# Fitting a helical minibinder to a bacterial GAF domain protein

How can a small helical protein grip a surface that mixes charges, nonpolar side chains and backbone polar groups? This site on a bacterial GAF domain-containing protein offers all three across helices, strands and loops. Binding displaces water, and new interactions must repay that cost.

Target sequence: MNYNSLNDQLNALLNTDDFLVNSAQFCAFVFDEIKELNWAGFYFYRDELLQLGSFQGKPACNPIAMGKGVCGTAAESRKSILVEDVHQFPGHIACDAASNSELVIPLIKQGKLIGIFDMDSPKLSRFTTEDKEGMEKICQSYLDKTKFLYF

Starting binder, 66 residues: GLSAEEQLDRIEHPLMFEYIDFSEIARESKSEEEREAARAELDELRARLKQVFYLQEVVAEEKRNQ

Backbone model:
Amino acid sequence: MNYNSLNDQLNALLNTDDFLVNSAQFCAFVFDEIKELNWAGFYFYRDELLQLGSFQGKPACNPIAMGKGVCGTAAESRKSILVEDVHQFPGHIACDAASNSELVIPLIKQGKLIGIFDMDSPKLSRFTTEDKEGMEKICQSYLDKTKFLYF
Amino acid sequence: GLSAEEQLDRIEHPLMFEYIDFSEIARESKSEEEREAARAELDELRARLKQVFYLQEVVAEEKRNQ
Repeated sequence: MNYNSLNDQLNALLNTDDFLVNSAQFCAFVFDEIKELNWAGFYFYRDELLQLGSFQGKPACNPIAMGKGVCGTAAESRKSILVEDVHQFPGHIACDAASNSELVIPLIKQGKLIGIFDMDSPKLSRFTTEDKEGMEKICQSYLDKTKFLYF
Repeated sequence: GLSAEEQLDRIEHPLMFEYIDFSEIARESKSEEEREAARAELDELRARLKQVFYLQEVVAEEKRNQ
């Protein structure tokens, strides 16, 4: 996967600073360009919880408590989490039994936790360190282009 | 002042942070010795977290029955 090229394409796609537009476009873009995903979406940090935002895939859990599951742990720790097998992750929250691997990127702008971006795959070990680093860059471009008036 | 739930979260969270750190080492370290040591730490952390999760469920069940 060429994440520099994907990042250039995303920056061209996001031609506004609107939160709703950009989050919807981001999810569709990622779900279309990164293969073997069964879910991709945002949870935004609001009211001390992770609240479901835009996504592609089947209906998901909401809300997610800080520190709980892969998403909650990524938000609390402010670190990206790459899970090769969700069934081995302590405290995993199984919203969709079809998901076997997961990559979660925390969204931090100017020191403030905005939320997380979560990607699931039905394949084990779908995500690599290159995917994690590439998605960190792509998520940063989304953050740079988007105005968060409600956070 | 902390509830039992809050006390258990304060035990769980640092263990989960260690789990994430060692998981990265086990996957990404170029040293087999470091990867092996990290896997041993993950086994220990899973056992400790299993105990914490059990206690969290006990507390949650007690609240549902009140």

All structures and outcomes here come from computer prediction, not measurement. Each trial makes replacements in the parent, the best design so far, and is compared with it.

## Trial 1: E44R

Is E44R favourable or unfavourable for binding?

Prediction: Neither; it looks neutral. Neither Glu44 nor Arg44, on the binder's second helix, keeps steady contact with the target, which probably explains why reversing the charge matters little. The parent stays.

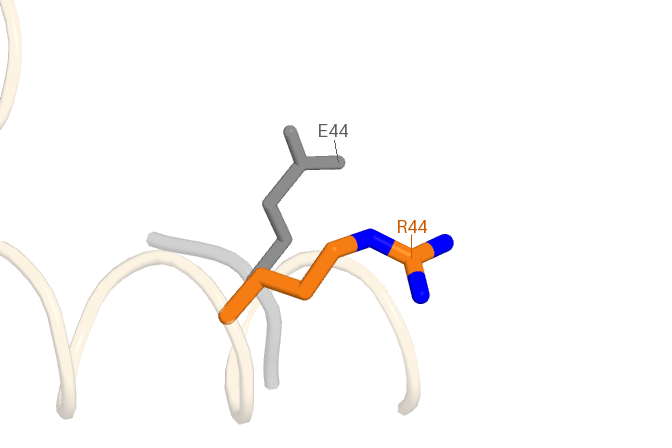
E44R, with the old side chain gray and the new one orange; target residues, blue in the close-ups, are too distant to be drawn here. These views use one predicted model apiece and draw its polar contacts as dashes; only those that persist from model to model count as bonds in the text.

## Trial 2: E28D

Would E28D bind better or worse than the parent?

Prediction: About the same. On the first helix, Glu28 touches and hydrogen-bonds to target Thr129 and forms a salt bridge with target Lys132. The shorter Asp keeps only the hydrogen bond, and binder Phe17 loses contact with target Glu76. The bridge appears dispensable, at least while the negative charge remains. Glu28 stays.

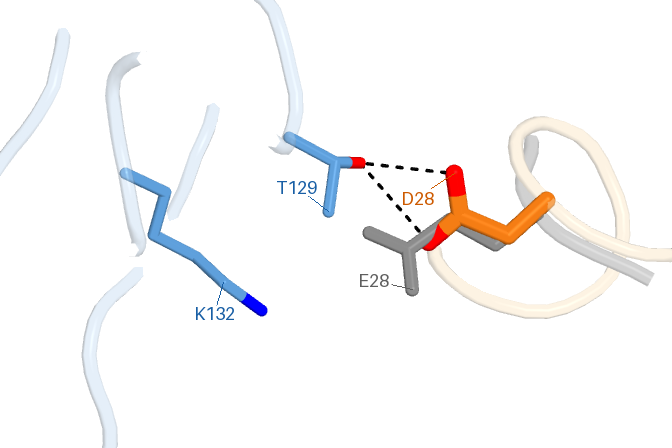
E28D beside target Thr129 and Lys132.

## Trial 3: H13R

Is H13R an improvement or a regression in binding?

Prediction: An improvement. His13, on the first helix, rests against target Glu76. Arg keeps that contact and adds a salt bridge, so its long, positively charged side chain probably suits the acid better. Binder Arg46 also comes against target Gln88. H13R is carried forward.

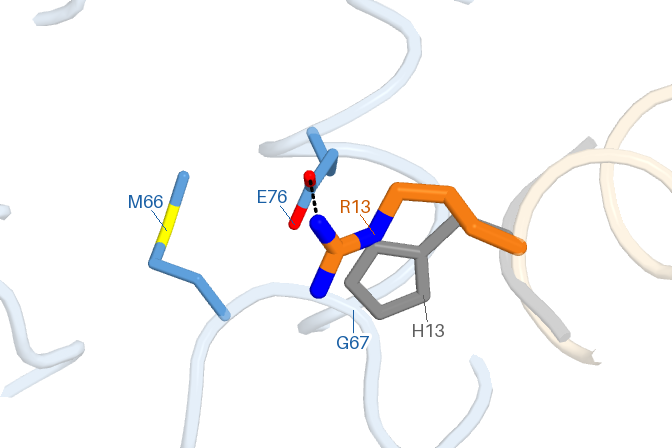
H13R with target Met66, Gly67 and Glu76.

## Trial 4: F53Q

Does F53Q retain, exceed or fall short of the parent's binding?

Prediction: Exceeds it. Phe53, on the second helix, lies over Pro90 and Gly91 in a target loop. Gln still touches Pro90 and hydrogen-bonds to the Gly91 backbone, which a phenyl ring cannot do. That bond plausibly explains the gain, although binder Arg46 slips away from target Gln88. F53Q is carried forward.

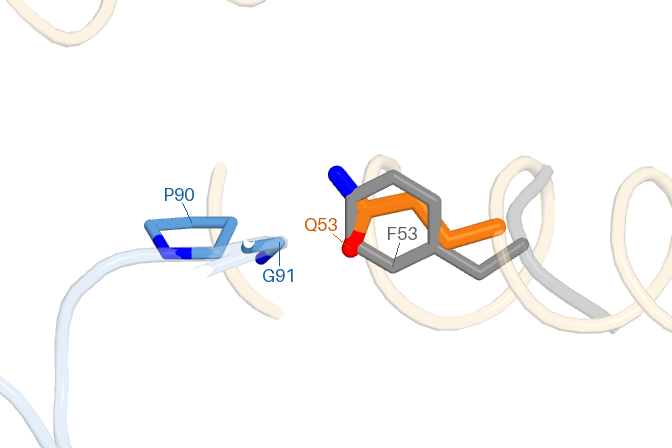
F53Q beside target Pro90 and Gly91.

## Trial 5: E18R + Q53F

Is E18R + Q53F positive, negative or null for affinity?

Prediction: Negative, most likely. Binder position 18 has no steady target contact as Glu or Arg. Phe53 again covers target Pro90 and Gly91, giving up the backbone hydrogen bond. Undoing Trial 4 is the likely cause, though E18R is not tested alone. The parent stays.

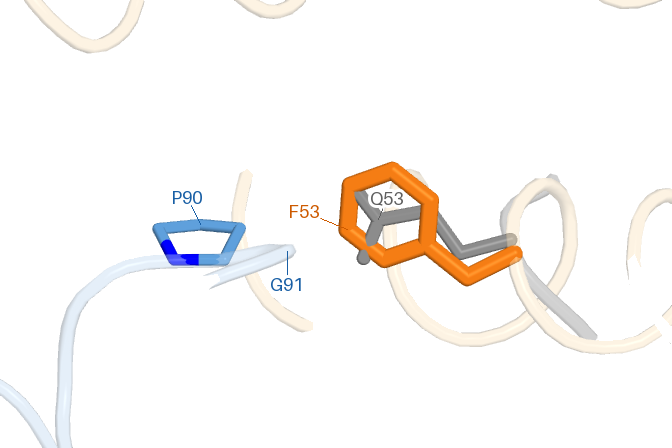
Q53F beside target Pro90 and Gly91.

## Trial 6: Y19Q

How does Y19Q bind compared with the parent?

Prediction: Much more weakly. Tyr19, on the first helix, lies against target Phe89 and Pro90 and hydrogen-bonds to the target Gln88 backbone. Gln touches Phe89 and bonds to the Pro90 backbone instead, while binder Met16 loses Phe89. New contacts elsewhere, including a salt bridge from binder Arg27 to target Glu84, do not compensate. The target's two rings seem to need a broad nonpolar partner. Tyr19 stays.

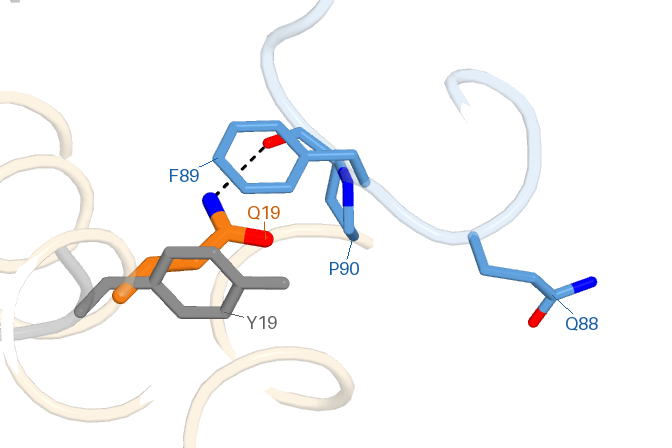
Y19Q with target Gln88, Phe89 and Pro90.

## Trial 7: Y19F + L49I

Is Y19F + L49I favourable or unfavourable for binding?

Prediction: Favourable. Phe19 loses the hydrogen bond to target Gln88 but keeps an aromatic ring against target Phe89 and Pro90. On the second helix, Ile49 touches Pro90 as Leu did, and binder Gln53 gains a hydrogen bond to that proline's backbone. The Tyr hydroxyl appears unnecessary, but neither replacement can take sole credit. Both are carried forward.

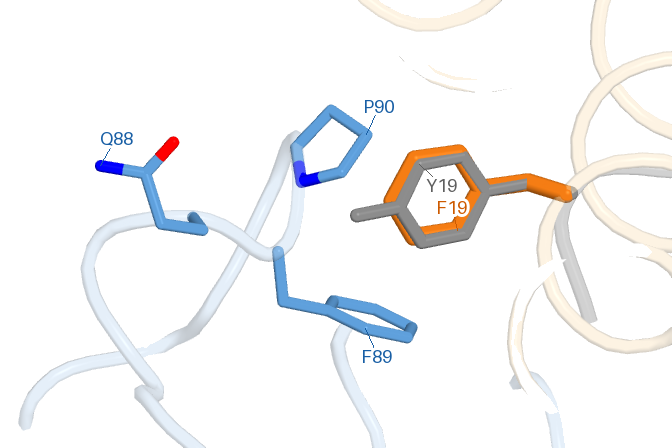
Y19F with target Gln88, Phe89 and Pro90.

## Trial 8: R46K + I49E

Would R46K + I49E bind better or worse than the parent?

Prediction: Far worse. In the parent's second helix, Arg46 hydrogen-bonds to the target Gln88 backbone and Ile49 leans on target Pro90. The variant has no reliably modelled binding position, so its contacts are unknown. A carboxylate against proline could be costly, and Lys has less reach than Arg, but these effects cannot be separated. The parent stays.

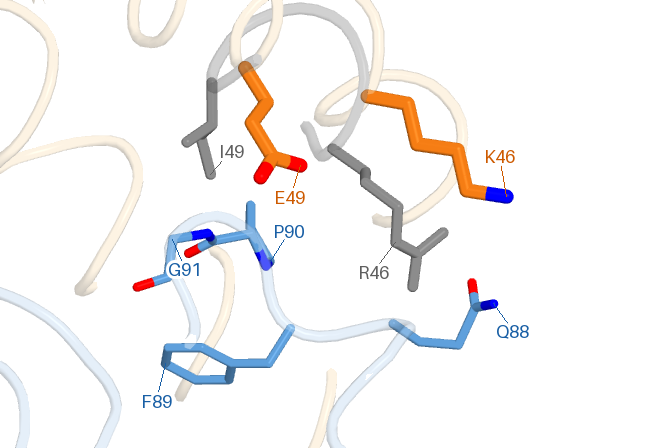
I49E and R46K, laid onto the parent's pose, with target Gln88, Phe89, Pro90 and Gly91.

## Trial 9: E12I + Q56P

Is E12I + Q56P an improvement or a regression in binding?

Prediction: A large regression. Glu12, on the first helix, forms a salt bridge with target Lys68, which Gln56 on the second only grazes. Neither new residue holds a target contact, and binder Gln53 loses its hold on target Pro90 and Gly91. Proline may distort the helix, compounding the lost charge pair. The parent stays.

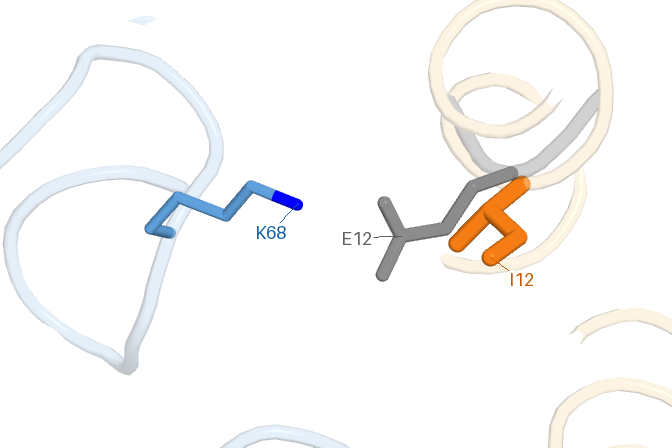
E12I beside target Lys68.

## Trial 10: R27D + Q56R

Does R27D + Q56R retain, exceed or fall short of the parent's binding?

Prediction: Falls far short. Arg27, on the first helix, lies against Leu82 in a target strand and hydrogen-bonds to its backbone, despite sitting near target Lys132. Asp loses those contacts and brings negative charge near target Glu84, while Arg56 brings positive charge near target Lys68. Either repulsion could hurt. Binder Gln53 again loses its loop contacts, and a new salt bridge from binder Glu24 to target Lys79 is no rescue. The parent stays.

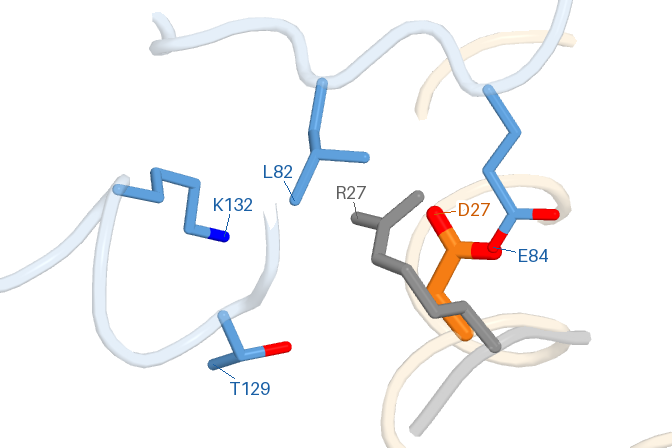
R27D with target Leu82, Glu84, Thr129 and Lys132.

## Trial 11: R46F

Is R46F positive, negative or null for affinity?

Prediction: Null, most likely. Phe46 trades the hydrogen bond to the target Gln88 backbone for contact with Gln88 and Pro90, and binder Glu24 gains a salt bridge to target Lys79. The new interactions seem to balance the lost one. Arg46 stays.

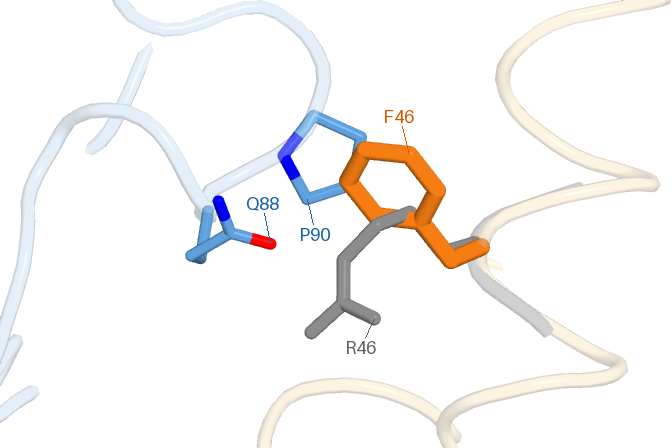
R46F beside target Gln88 and Pro90.

## Trial 12: R27K + R46G

How does R27K + R46G bind compared with the parent?

Prediction: Much more weakly. Lys27 preserves the contact and backbone hydrogen bond with target Leu82 and also touches target Glu84, while binder Ile20 reaches target Phe89. Gly46 loses the bond to target Gln88 and offers nothing in exchange. Glycine also tends to destabilize helices, making it the likelier cause, though neither replacement is isolated. The parent stays.

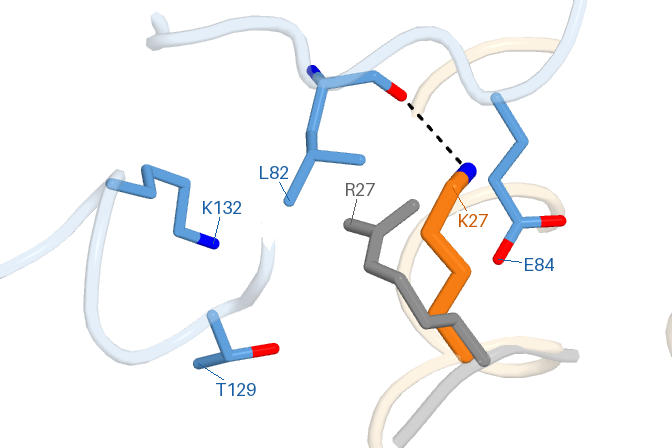
R27K with target Leu82, Glu84, Thr129 and Lys132.

## Trial 13: D9E

Is D9E favourable or unfavourable for binding?

Prediction: Neither; it looks neutral. Asp9, on the first helix, forms a salt bridge with target Lys68. The longer Glu keeps it but approaches the like-charged target Glu76. Either acid appears adequate, and Asp9 stays.

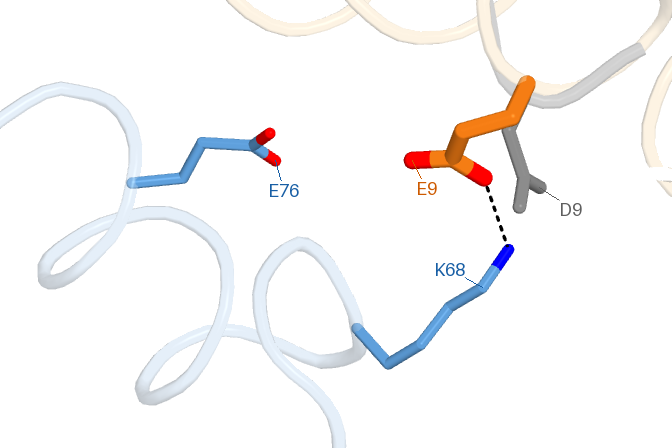
D9E with target Lys68 and Glu76.

## Trial 14: F17A + E24V

Would F17A + E24V bind better or worse than the parent?

Prediction: Worse. On the first helix, Phe17 covers target Glu76 and Ser77, and Glu24 forms a salt bridge with target Lys132. Ala and Val keep none of these contacts, although binder Ile20 gains target Phe89. Lost surface coverage, lost charge pairing or both may be responsible. The parent stays.

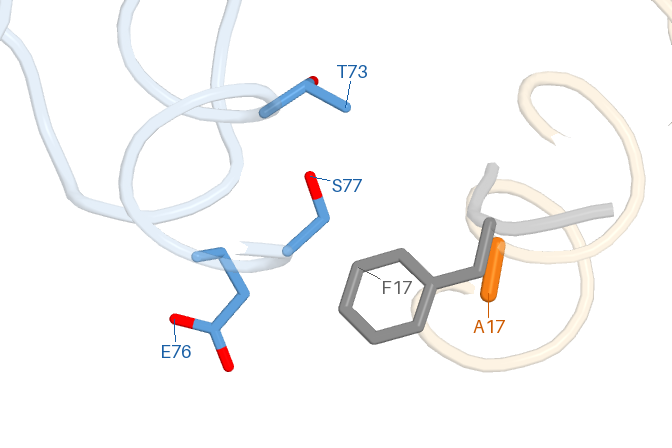
F17A with target Thr73, Glu76 and Ser77.

## Trial 15: E28H

Is E28H an improvement or a regression in binding?

Prediction: A regression. His28 still touches and hydrogen-bonds to target Thr129 but loses the salt bridge to target Lys132. Binder Arg27 shifts from near Lys132 to pair with target Glu84. Asp28 lost the same bridge without penalty, so that loss alone is a poor explanation. Negative charge near Lys132 and binder Arg27 may help even without direct pairing. Glu28 stays.

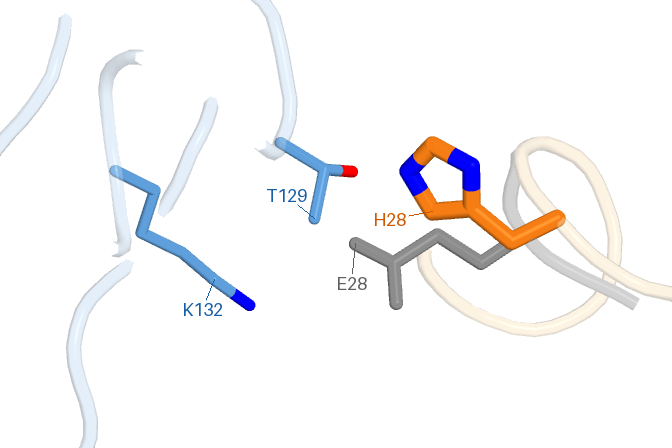
E28H beside target Thr129 and Lys132.

## Trial 16: E12L

Does E12L retain, exceed or fall short of the parent's binding?

Prediction: Falls short. Leu12 only brushes target Lys68, where Glu made a salt bridge. This single replacement suggests that the acid matters even with binder Asp9 pairing with the same lysine. The parent stays.

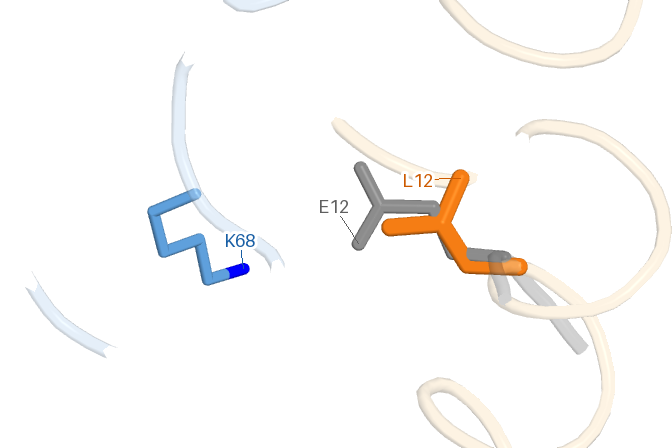
E12L beside target Lys68.

## What this target wants from a binder

The best design carries H13R + Y19F + L49I + F53Q. It is predicted to bind far better than the start, with a confidently modelled interface.

Final sequence: GLSAEEQLDRIERPLMFEFIDFSEIARESKSEEEREAARAELDELRARIKQVQYLQEVVAEEKRNQ

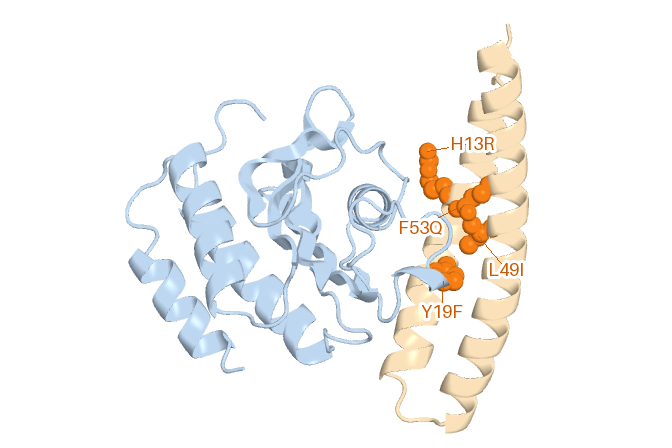
The final complex, with the target pale blue, the binder pale orange and side chains that differ from the start as orange spheres.

The predictions favour nonpolar cover for target Phe89 and Pro90: an aromatic ring at binder position 19, supported by Met16 and Ile49. Beside these, binder Gln53 is preferred to Phe, probably because it hydrogen-bonds to the loop's backbone. Binder position 46 accepts Arg or Phe, both large enough to reach target Gln88. Binder Phe17 covers target Glu76 and Ser77, while Ile20, never varied, meets target Thr73 and Ile81.

Around these contacts, the predictions favour complementary charges: binder Arg13 for target Glu76, acids at positions 9 and 12 for target Lys68, and an acid at 28 near target Thr129 and Lys132. The design also keeps Asp21 for target Lys79, Glu24 for Lys132 and Arg27 for the Leu82 backbone, though none is tested alone.

The predictions argue against Gln at binder position 19, Leu at 12 and His at 28. With less certainty, because they come from paired replacements, they also discourage Gly or Pro in the second helix, an acid against target Pro90, and like charges facing target Glu84 or Lys68.